Target, a bacterial PhnB-like domain-containing protein: MSGKIITAEFTLNGQKFLALDGGPYFHFNEAISMTLECENQQEIDYYWEKLSHVKEAEQCGWVKDQFGLSWQIVPHNMAELLQTEAQMKALMKMKKIVIRELENAGK

Starting nanobody, numbered sequentially along its chain: QLQLVESGGGLVQAGGSMRLSCAASRNTATLFMGWHRQAPGKQRELVAKIYGTSTVYADSVKGRFTISRDNTKNTVYLQMNSLKVEDTAVYYCAAFDFRIGEIYWGQGTQVTVSS

This is the structural model for those sequences.
């Protein structure tokens, strides 16, 4: 028997994941998502590029990958970067999070 | 809709400890969760907030209070140690969904620290 369930394996930040292609009958929604806490802008940029597949889903650090899974690509110090109303408003206008812009909004 | 229900408040002696709980009506893994407090005659102030592993504390509670979460129970905790009379306040659980700009508040739980 062939042409059944297809699996793919990938590694993110040293962590191994197994993706299962369940066919057209199942879809992820935004109530289920994965969070990636990044050390710096370089990591954010890297994962954004590798994971973002659906341009319309790009918002406030969120992306949707080729499997329909949602990811939040955020700096590890997110709580420190979102302390003021100005920082929150800046984030709400972003697609990919830009750490420097959040830092500048807080001043 | 998100509903937040605080519990665990009450009367405690100075120097004592207390843990507050905030039960959410749905999963909060993608939300900022936090605790604010309002003392008599004062404005509401941030006590602590958490997103993922990132936390922030007000200077007045650093080293004494710890925010934590259990995503399997949709619950956020505030462990308060070495309590002082000035910690007396109504404590509110808050959730912020930065994707849509919505903030949600609980009804509050009274914490009274007696000398």
């Amino acid at each position: 028997m062939s042409g059944k369930i297809i699996t793919a394996e990938f590694t993110l930040n040293g962590q191994k994941f197994l993706a299962l292609d369940g066919g057209p009958y199942f879809h992820f929604n935004e109530a289920i998502s994965m969070t990636l806490e990044c050390e710096n802008q370089q990591e954010i940029d890297y994962y954004w590029e590798k994971l973002s597949h659906v341009k319309e889903a790009e918002q406030c650090g969120w992306v949707k990958d080729q499997f329909g899974l949602s990811w939040q690509i955020v700096p590890h110090n997110m709580a420190e970067l979102l302390q003021t109303e100005a920082q929150m408003k800046a984030l709400m206008k972003m697609k990919k999070i830009v750490i420097r812009e959040l830092e500048n909004a807080g001043k | 809709q998100l509903q937040l229900v605080e519990s665990g408040g009450g009367l405690v002696q100075a120097g004592g400890s207390m843990r507050l709980s905030c039960a959410a009506s749905r999963n909060t893994a993608t939300l900022f969760m936090g605790w604010h407090r309002q003392a008599p005659g004062k404005q509401r102030e941030l006590v602590a907030k958490i997103y993922g592993t990132s936390t922030v504390y007000a200077d007045s509670v650093k080293g004494r209070f710890t925010i934590s979460r259990d995503n399997t129970k949709n619950t956020v905790y505030l462990q308060m140690n070495s309590l002082k009379v000035e910690d007396t306040a109504v404590y509110y659980c808050a959730a912020f969904d930065f994707r849509i700009g919505e903030i949600y508040w609980g009804q509050g739980t009274q914490v009274t620290v007696s000398s």

All structures and outcomes here were computed rather than measured, so every statement about binding is a prediction drawn from a modeled interface.

## K49→Q

K49→Q, in the binder's CDR2, ranked about level with the starting design. Lysine had hydrogen-bonded to the backbone of target L82 and rested against Q83. Glutamine kept that bond and added one to the backbone of target A79, but lost the Q83 contact. The exchange appeared roughly even, and K49 stayed.

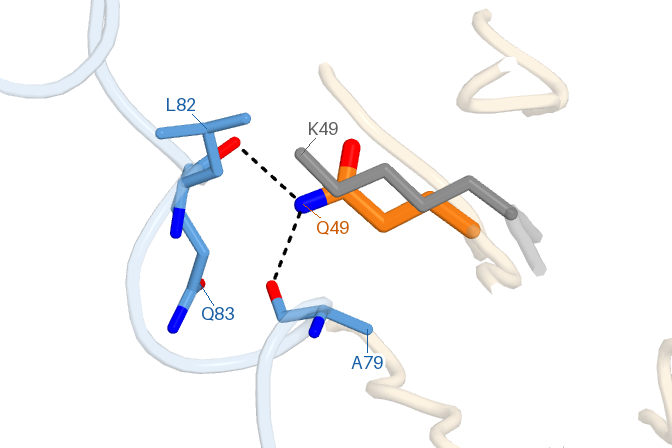
K49→Q beside target A79, L82 and Q83, with the old side chain gray, the new one orange and target residues blue. Throughout, dashed lines are the polar contacts of just the one model drawn; only those that persist from model to model count as bonds in the text.

## S54→T

The CDR2 mutant S54→T underperformed the starting design in silico. Serine had lain against target N77 and A79 while hydrogen-bonding to the backbone of M78 and A79. Threonine keeps the hydroxyl, but its extra methyl may have crowded this close approach. The mutant could not be placed reliably, leaving that explanation tentative.

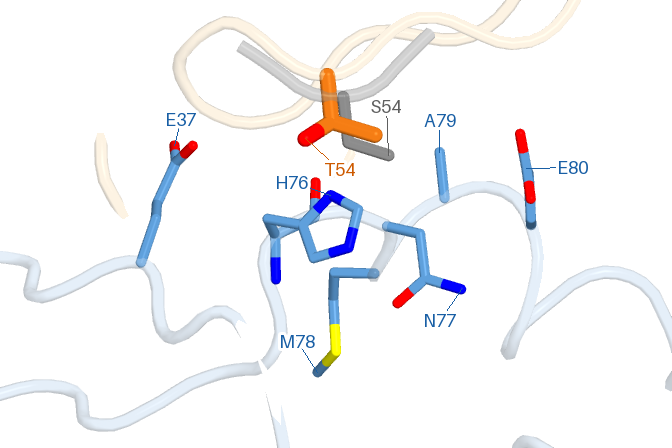
S54→T overlaid on the parent's pose, near target E37 and H76 through E80.

## T30→I

T30→I, in CDR1, ranked far worse than the starting design. Threonine had sat against target W62 and Q72, whereas the mutant gave no trustworthy pose. A larger, wholly nonpolar side chain may suit this spot poorly.

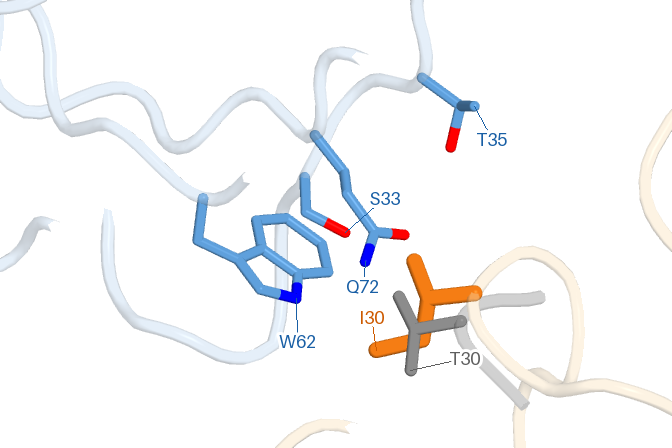
T30→I with target S33, T35, W62 and Q72.

## I103→T

With I103→T in CDR3, the binder ranked better, and this mutant became the best design so far. Neither side chain touched the target consistently. Binder S54 gained a hydrogen bond to the backbone of target H76, so the benefit may have been indirect.

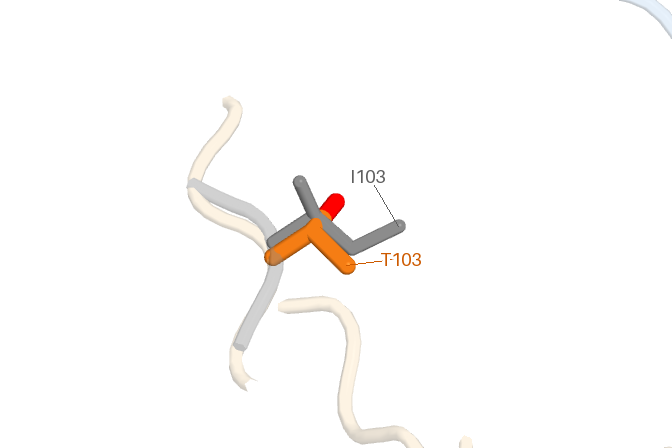
I103→T, with no target residue close enough to draw.

## S54→Y

S54→Y ranked far worse than the best design so far. Serine's hydrogen bonds to the backbone of target H76, M78 and A79 disappeared, and the binder adopted another pose, with tyrosine against target K89. The ring probably could not fit where the small serine had.

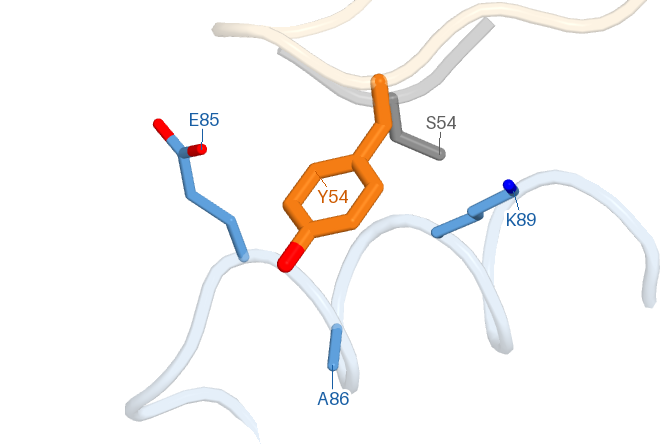
S54→Y near target E85, A86 and K89, with the parent overlaid on the mutant's pose.

## F98→L

The CDR3 mutant F98→L underperformed by a wide margin in silico. Phenylalanine had contacted target C60, M78 and L91, of which leucine reached only L91. Binder K49 also lost its packing against target A79 and Q83. New contacts from binder Y51 to target Q72 and binder R99 to target E30 apparently did not compensate.

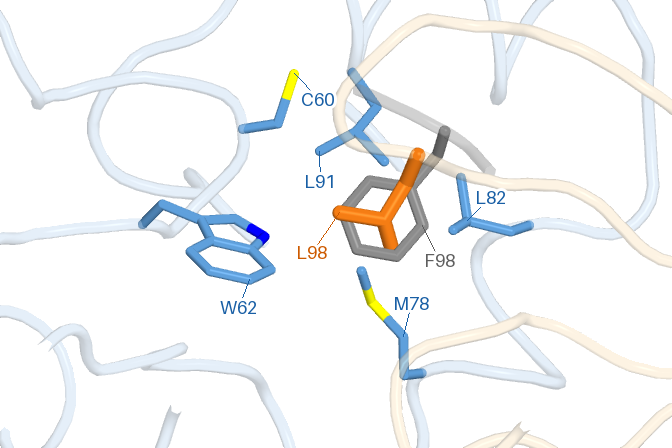
F98→L among target C60, W62, M78, L82 and L91.

## F98→P

F98→P ranked far better and was carried forward alongside I103→T. Proline gave up target M78 but, unlike leucine, held both C60 and L91. Binder F96 gained target L82 and M92, and binder F32 traded target A79 for L91. Proline's constrained backbone may have shaped CDR3 so that these aromatic rings sat better on the hydrophobic surface. Binder K49 lost the same contacts as with leucine, so that loss alone was unlikely to explain leucine's result.

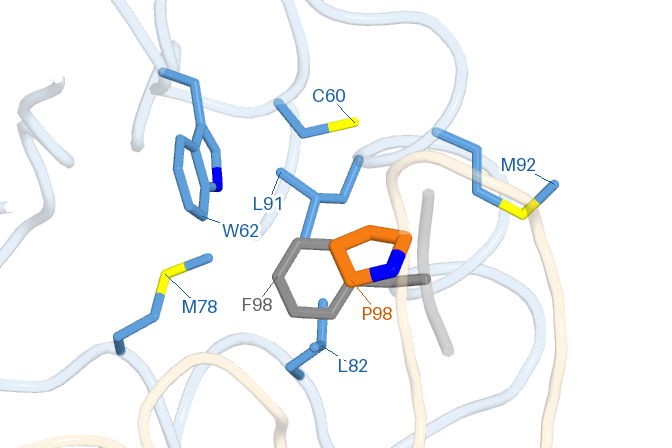
F98→P among target C60, W62, M78, L82, L91 and M92.

## S54→V

Against the new best design, S54→V ranked far worse. Valine has no hydroxyl to reproduce serine's bonds to the target backbone, and it ended up against target E85, M88, K89 and M92 in a changed pose. Together with threonine and tyrosine, it suggested a need for both small size and hydrogen bonding.

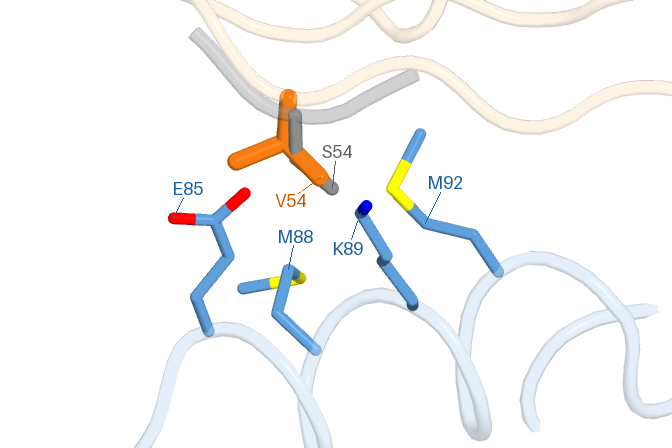
S54→V near target E85, M88, K89 and M92, with the parent overlaid on the mutant's pose.

## K49→F

K49→F underperformed heavily in silico. The hydrogen bond to the backbone of target L82 was lost, and phenylalanine only grazed target M92 as the binder shifted. Since glutamine had preserved both bond and ranking, a hydrogen-bond donor seemed to matter more here than charge.

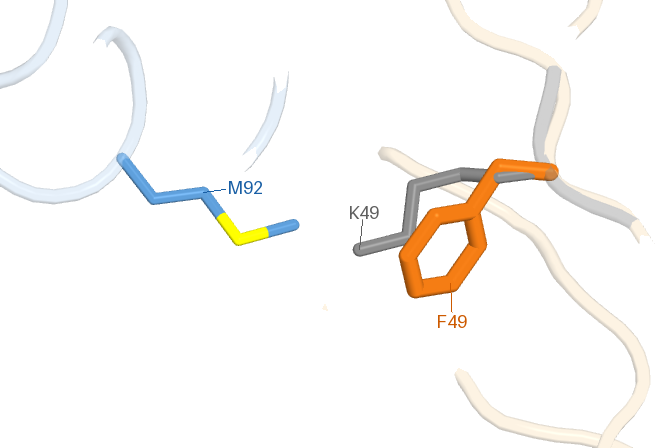
K49→F near target M92, with the parent overlaid on the mutant's pose.

## G52→I

The binder ranked far worse with G52→I in CDR2. Glycine had only brushed target E37, and isoleucine made similarly faint contact with Q72 and M78 in another pose. Glycine's value may have lain in allowing a turn that positioned its binder neighbors Y51, T53 and S54.

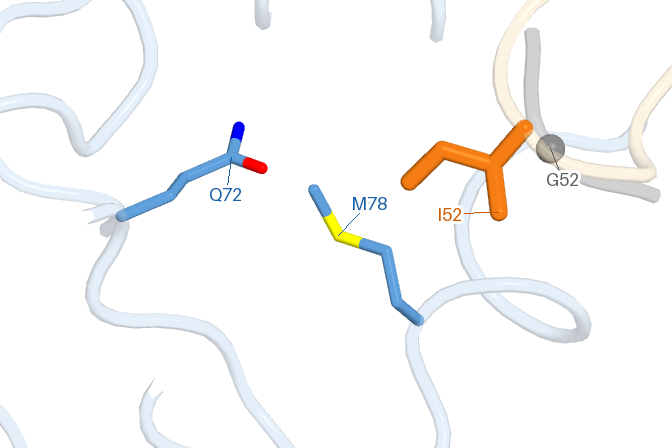
G52→I near target Q72 and M78, with the parent overlaid on the mutant's pose.

## P98→D

P98→D ranked far below the best design so far. Proline's packing against target C60 and L91 gave way to a different pose, in which the aspartate's backbone hydrogen-bonded to target W62. Loosening the loop and bringing a charge to a nonpolar patch were both plausible costs.

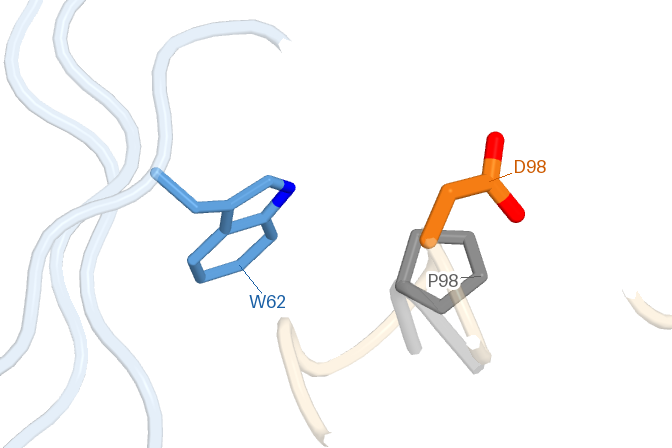
P98→D near target W62, with the parent overlaid on the mutant's pose.

## F96→I

In CDR3, F96→I ranked far worse. Phenylalanine had spanned target L82, M88 and M92, and no dependable pose emerged with isoleucine. Hydrophobicity alone seemed insufficient, perhaps because a short, branched side chain could not cover the same surface.

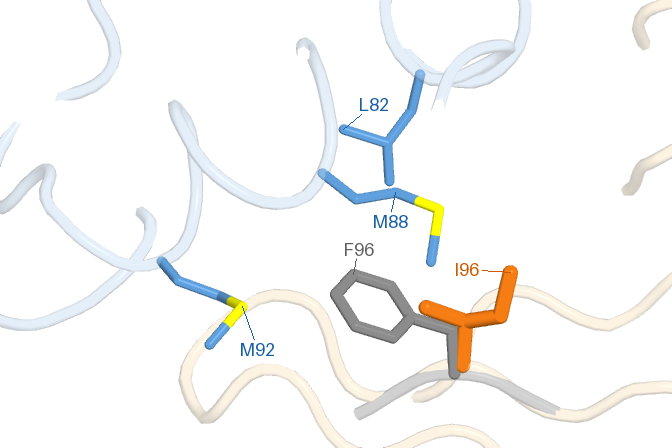
F96→I overlaid on the parent's pose, near target L82, M88 and M92.

## T30→I with P98 and T103

Repeated on the best design so far, T30→I again ranked far worse. Threonine had contacted target W62, while isoleucine touched both W62 and Q72. These contacts did not explain the drop, but the penalty held in both backgrounds.

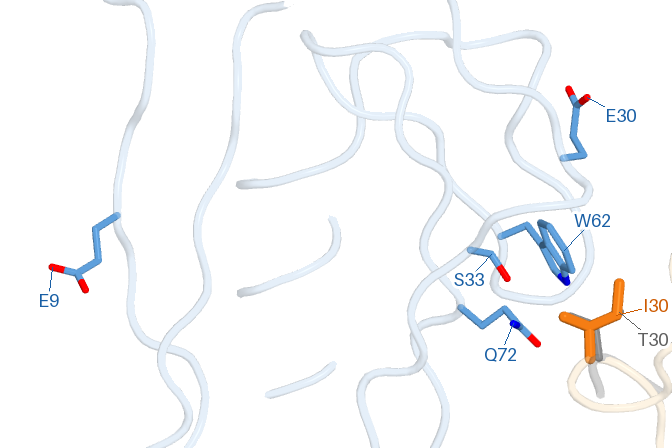
T30→I with target E9, E30, S33, W62 and Q72.

## F96→V

F96→V greatly underperformed in silico. The ring's contacts with target L82, M88 and M92 vanished, and valine found no lasting partner in the altered pose. As with isoleucine, the likely shortfall was the reach and broad face that phenylalanine offers to leucine and methionine side chains.

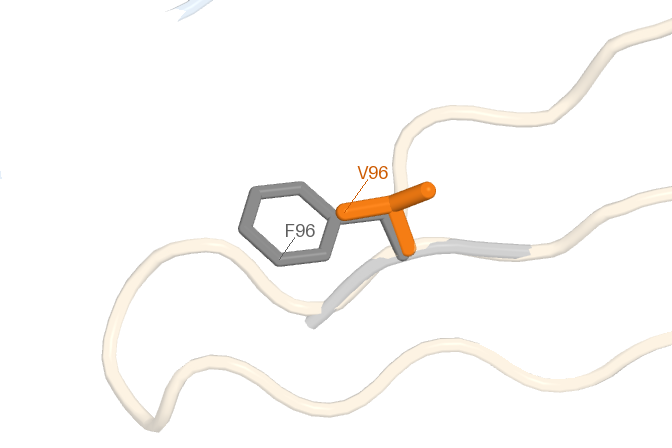
F96→V with the parent overlaid on the mutant's pose and no target residue close enough to draw.

## R99→W

The CDR3 mutation R99→W left the binder ranking far worse. Arginine had lain along target Q59, C60 and W62, with its own backbone hydrogen-bonded to Q59. Tryptophan instead met target L82 in a rearranged complex. Its rigid bulk may have been unable to follow the surface as arginine's flexible chain did.

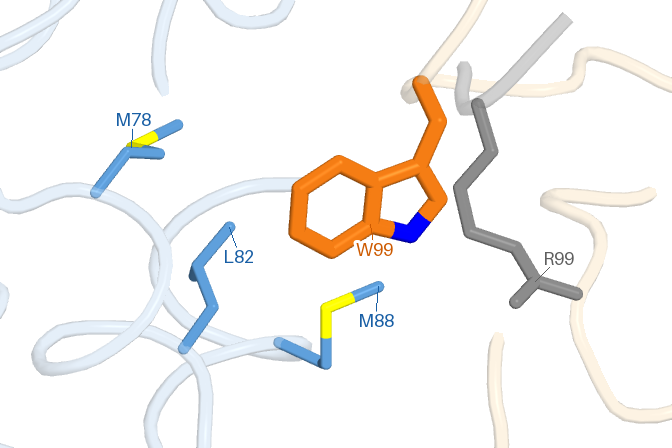
R99→W near target M78, L82 and M88, with the parent overlaid on the mutant's pose.

## T55→W

T55→W, in CDR2, ranked far worse. Threonine had made only glancing contact with target A79 and E80, yet the binder moved, leaving tryptophan scarcely touching target M92. So large a group may have disturbed the close fit of neighboring binder S54.

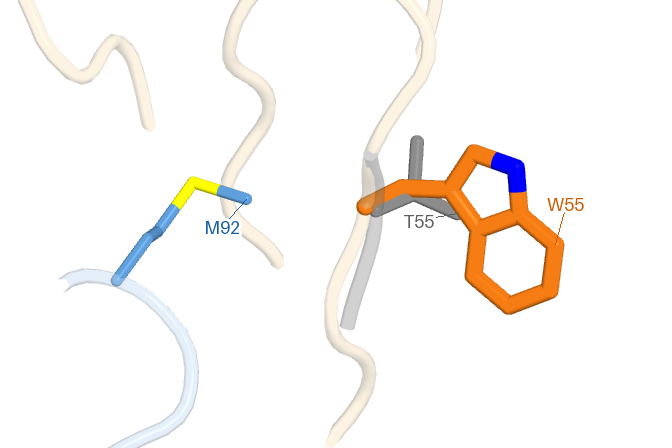
T55→W near target M92, with the parent overlaid on the mutant's pose.

## F32→V

The CDR1 mutant F32→V underperformed in silico. Phenylalanine had pressed against target M78, L82 and L91, whereas valine just reached L82. Binder F96 also lost target L82, suggesting that the two rings supported each other's packing. A hydrogen bond gained between binder Y51 and target Q72 apparently fell short of offsetting this.

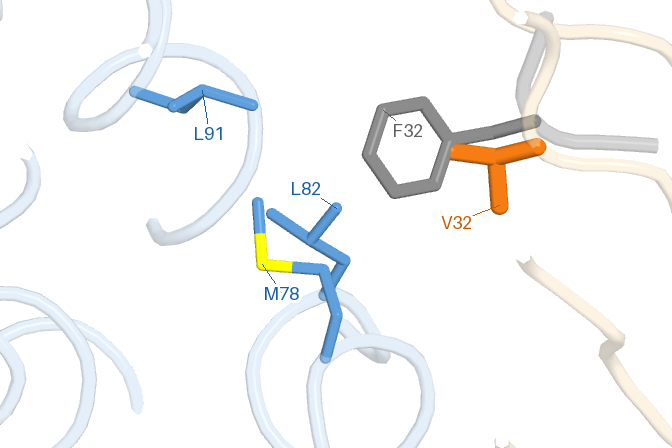
F32→V with target M78, L82 and L91.

## V56→N

V56→N, in CDR2, ranked worse than the best design so far. Valine had nestled against target A79, E80 and Q83, while asparagine only skimmed M92 in a different pose. Although two of those original partners are polar, their carbon atoms may have offered a surface better matched to valine.

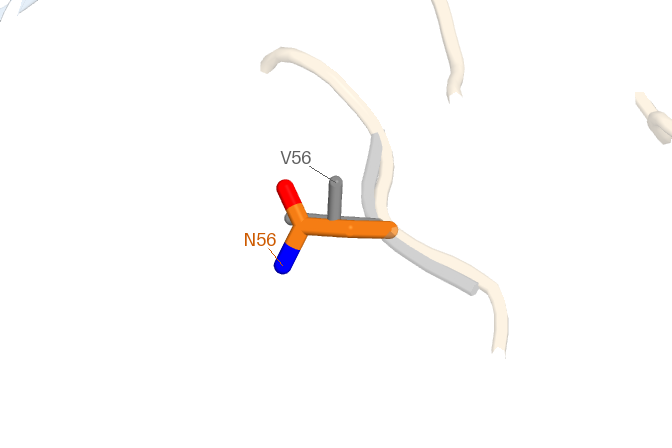
V56→N with the parent overlaid on the mutant's pose and no target residue close enough to draw.

## The design and the target's preferences

The best design overall carried F98→P + I103→T. It ranked far better than the start and had a confidently predicted interface.

Final sequence: QLQLVESGGGLVQAGGSMRLSCAASRNTATLFMGWHRQAPGKQRELVAKIYGTSTVYADSVKGRFTISRDNTKNTVYLQMNSLKVEDTAVYYCAAFDPRIGETYWGQGTQVTVSS

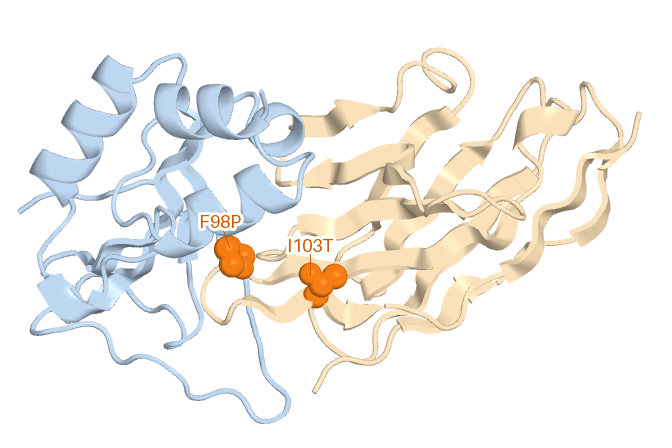
The final complex, with the target pale blue, the binder pale orange and the side chains from F98→P + I103→T as orange spheres.

The predictions favored covering the target's hydrophobic patch of M78, L82, M88, L91 and M92 with the aromatic rings of binder F32 and F96. Beside them, they preferred proline at binder position 98, against target C60 and L91, and flexible R99 along target Q59 and W62. Threonine outranked isoleucine at binder positions 30 and 103, although only T30 contacted the target steadily.

In CDR2, the predictions favored hydrogen bonds to the target backbone, from a small serine at 54 and a donor such as lysine or glutamine at 49, together with nonpolar valine at 56. Binder Y51 contacted target V74 and M78, and binder T53 hydrogen-bonded to target E37, but neither was varied.

The changes to avoid, by these predictions, were added bulk at binder positions 52, 54 and 55, aromatic replacements at 49 and 99, smaller branched side chains at 32 and 96, and leucine or aspartate at 98.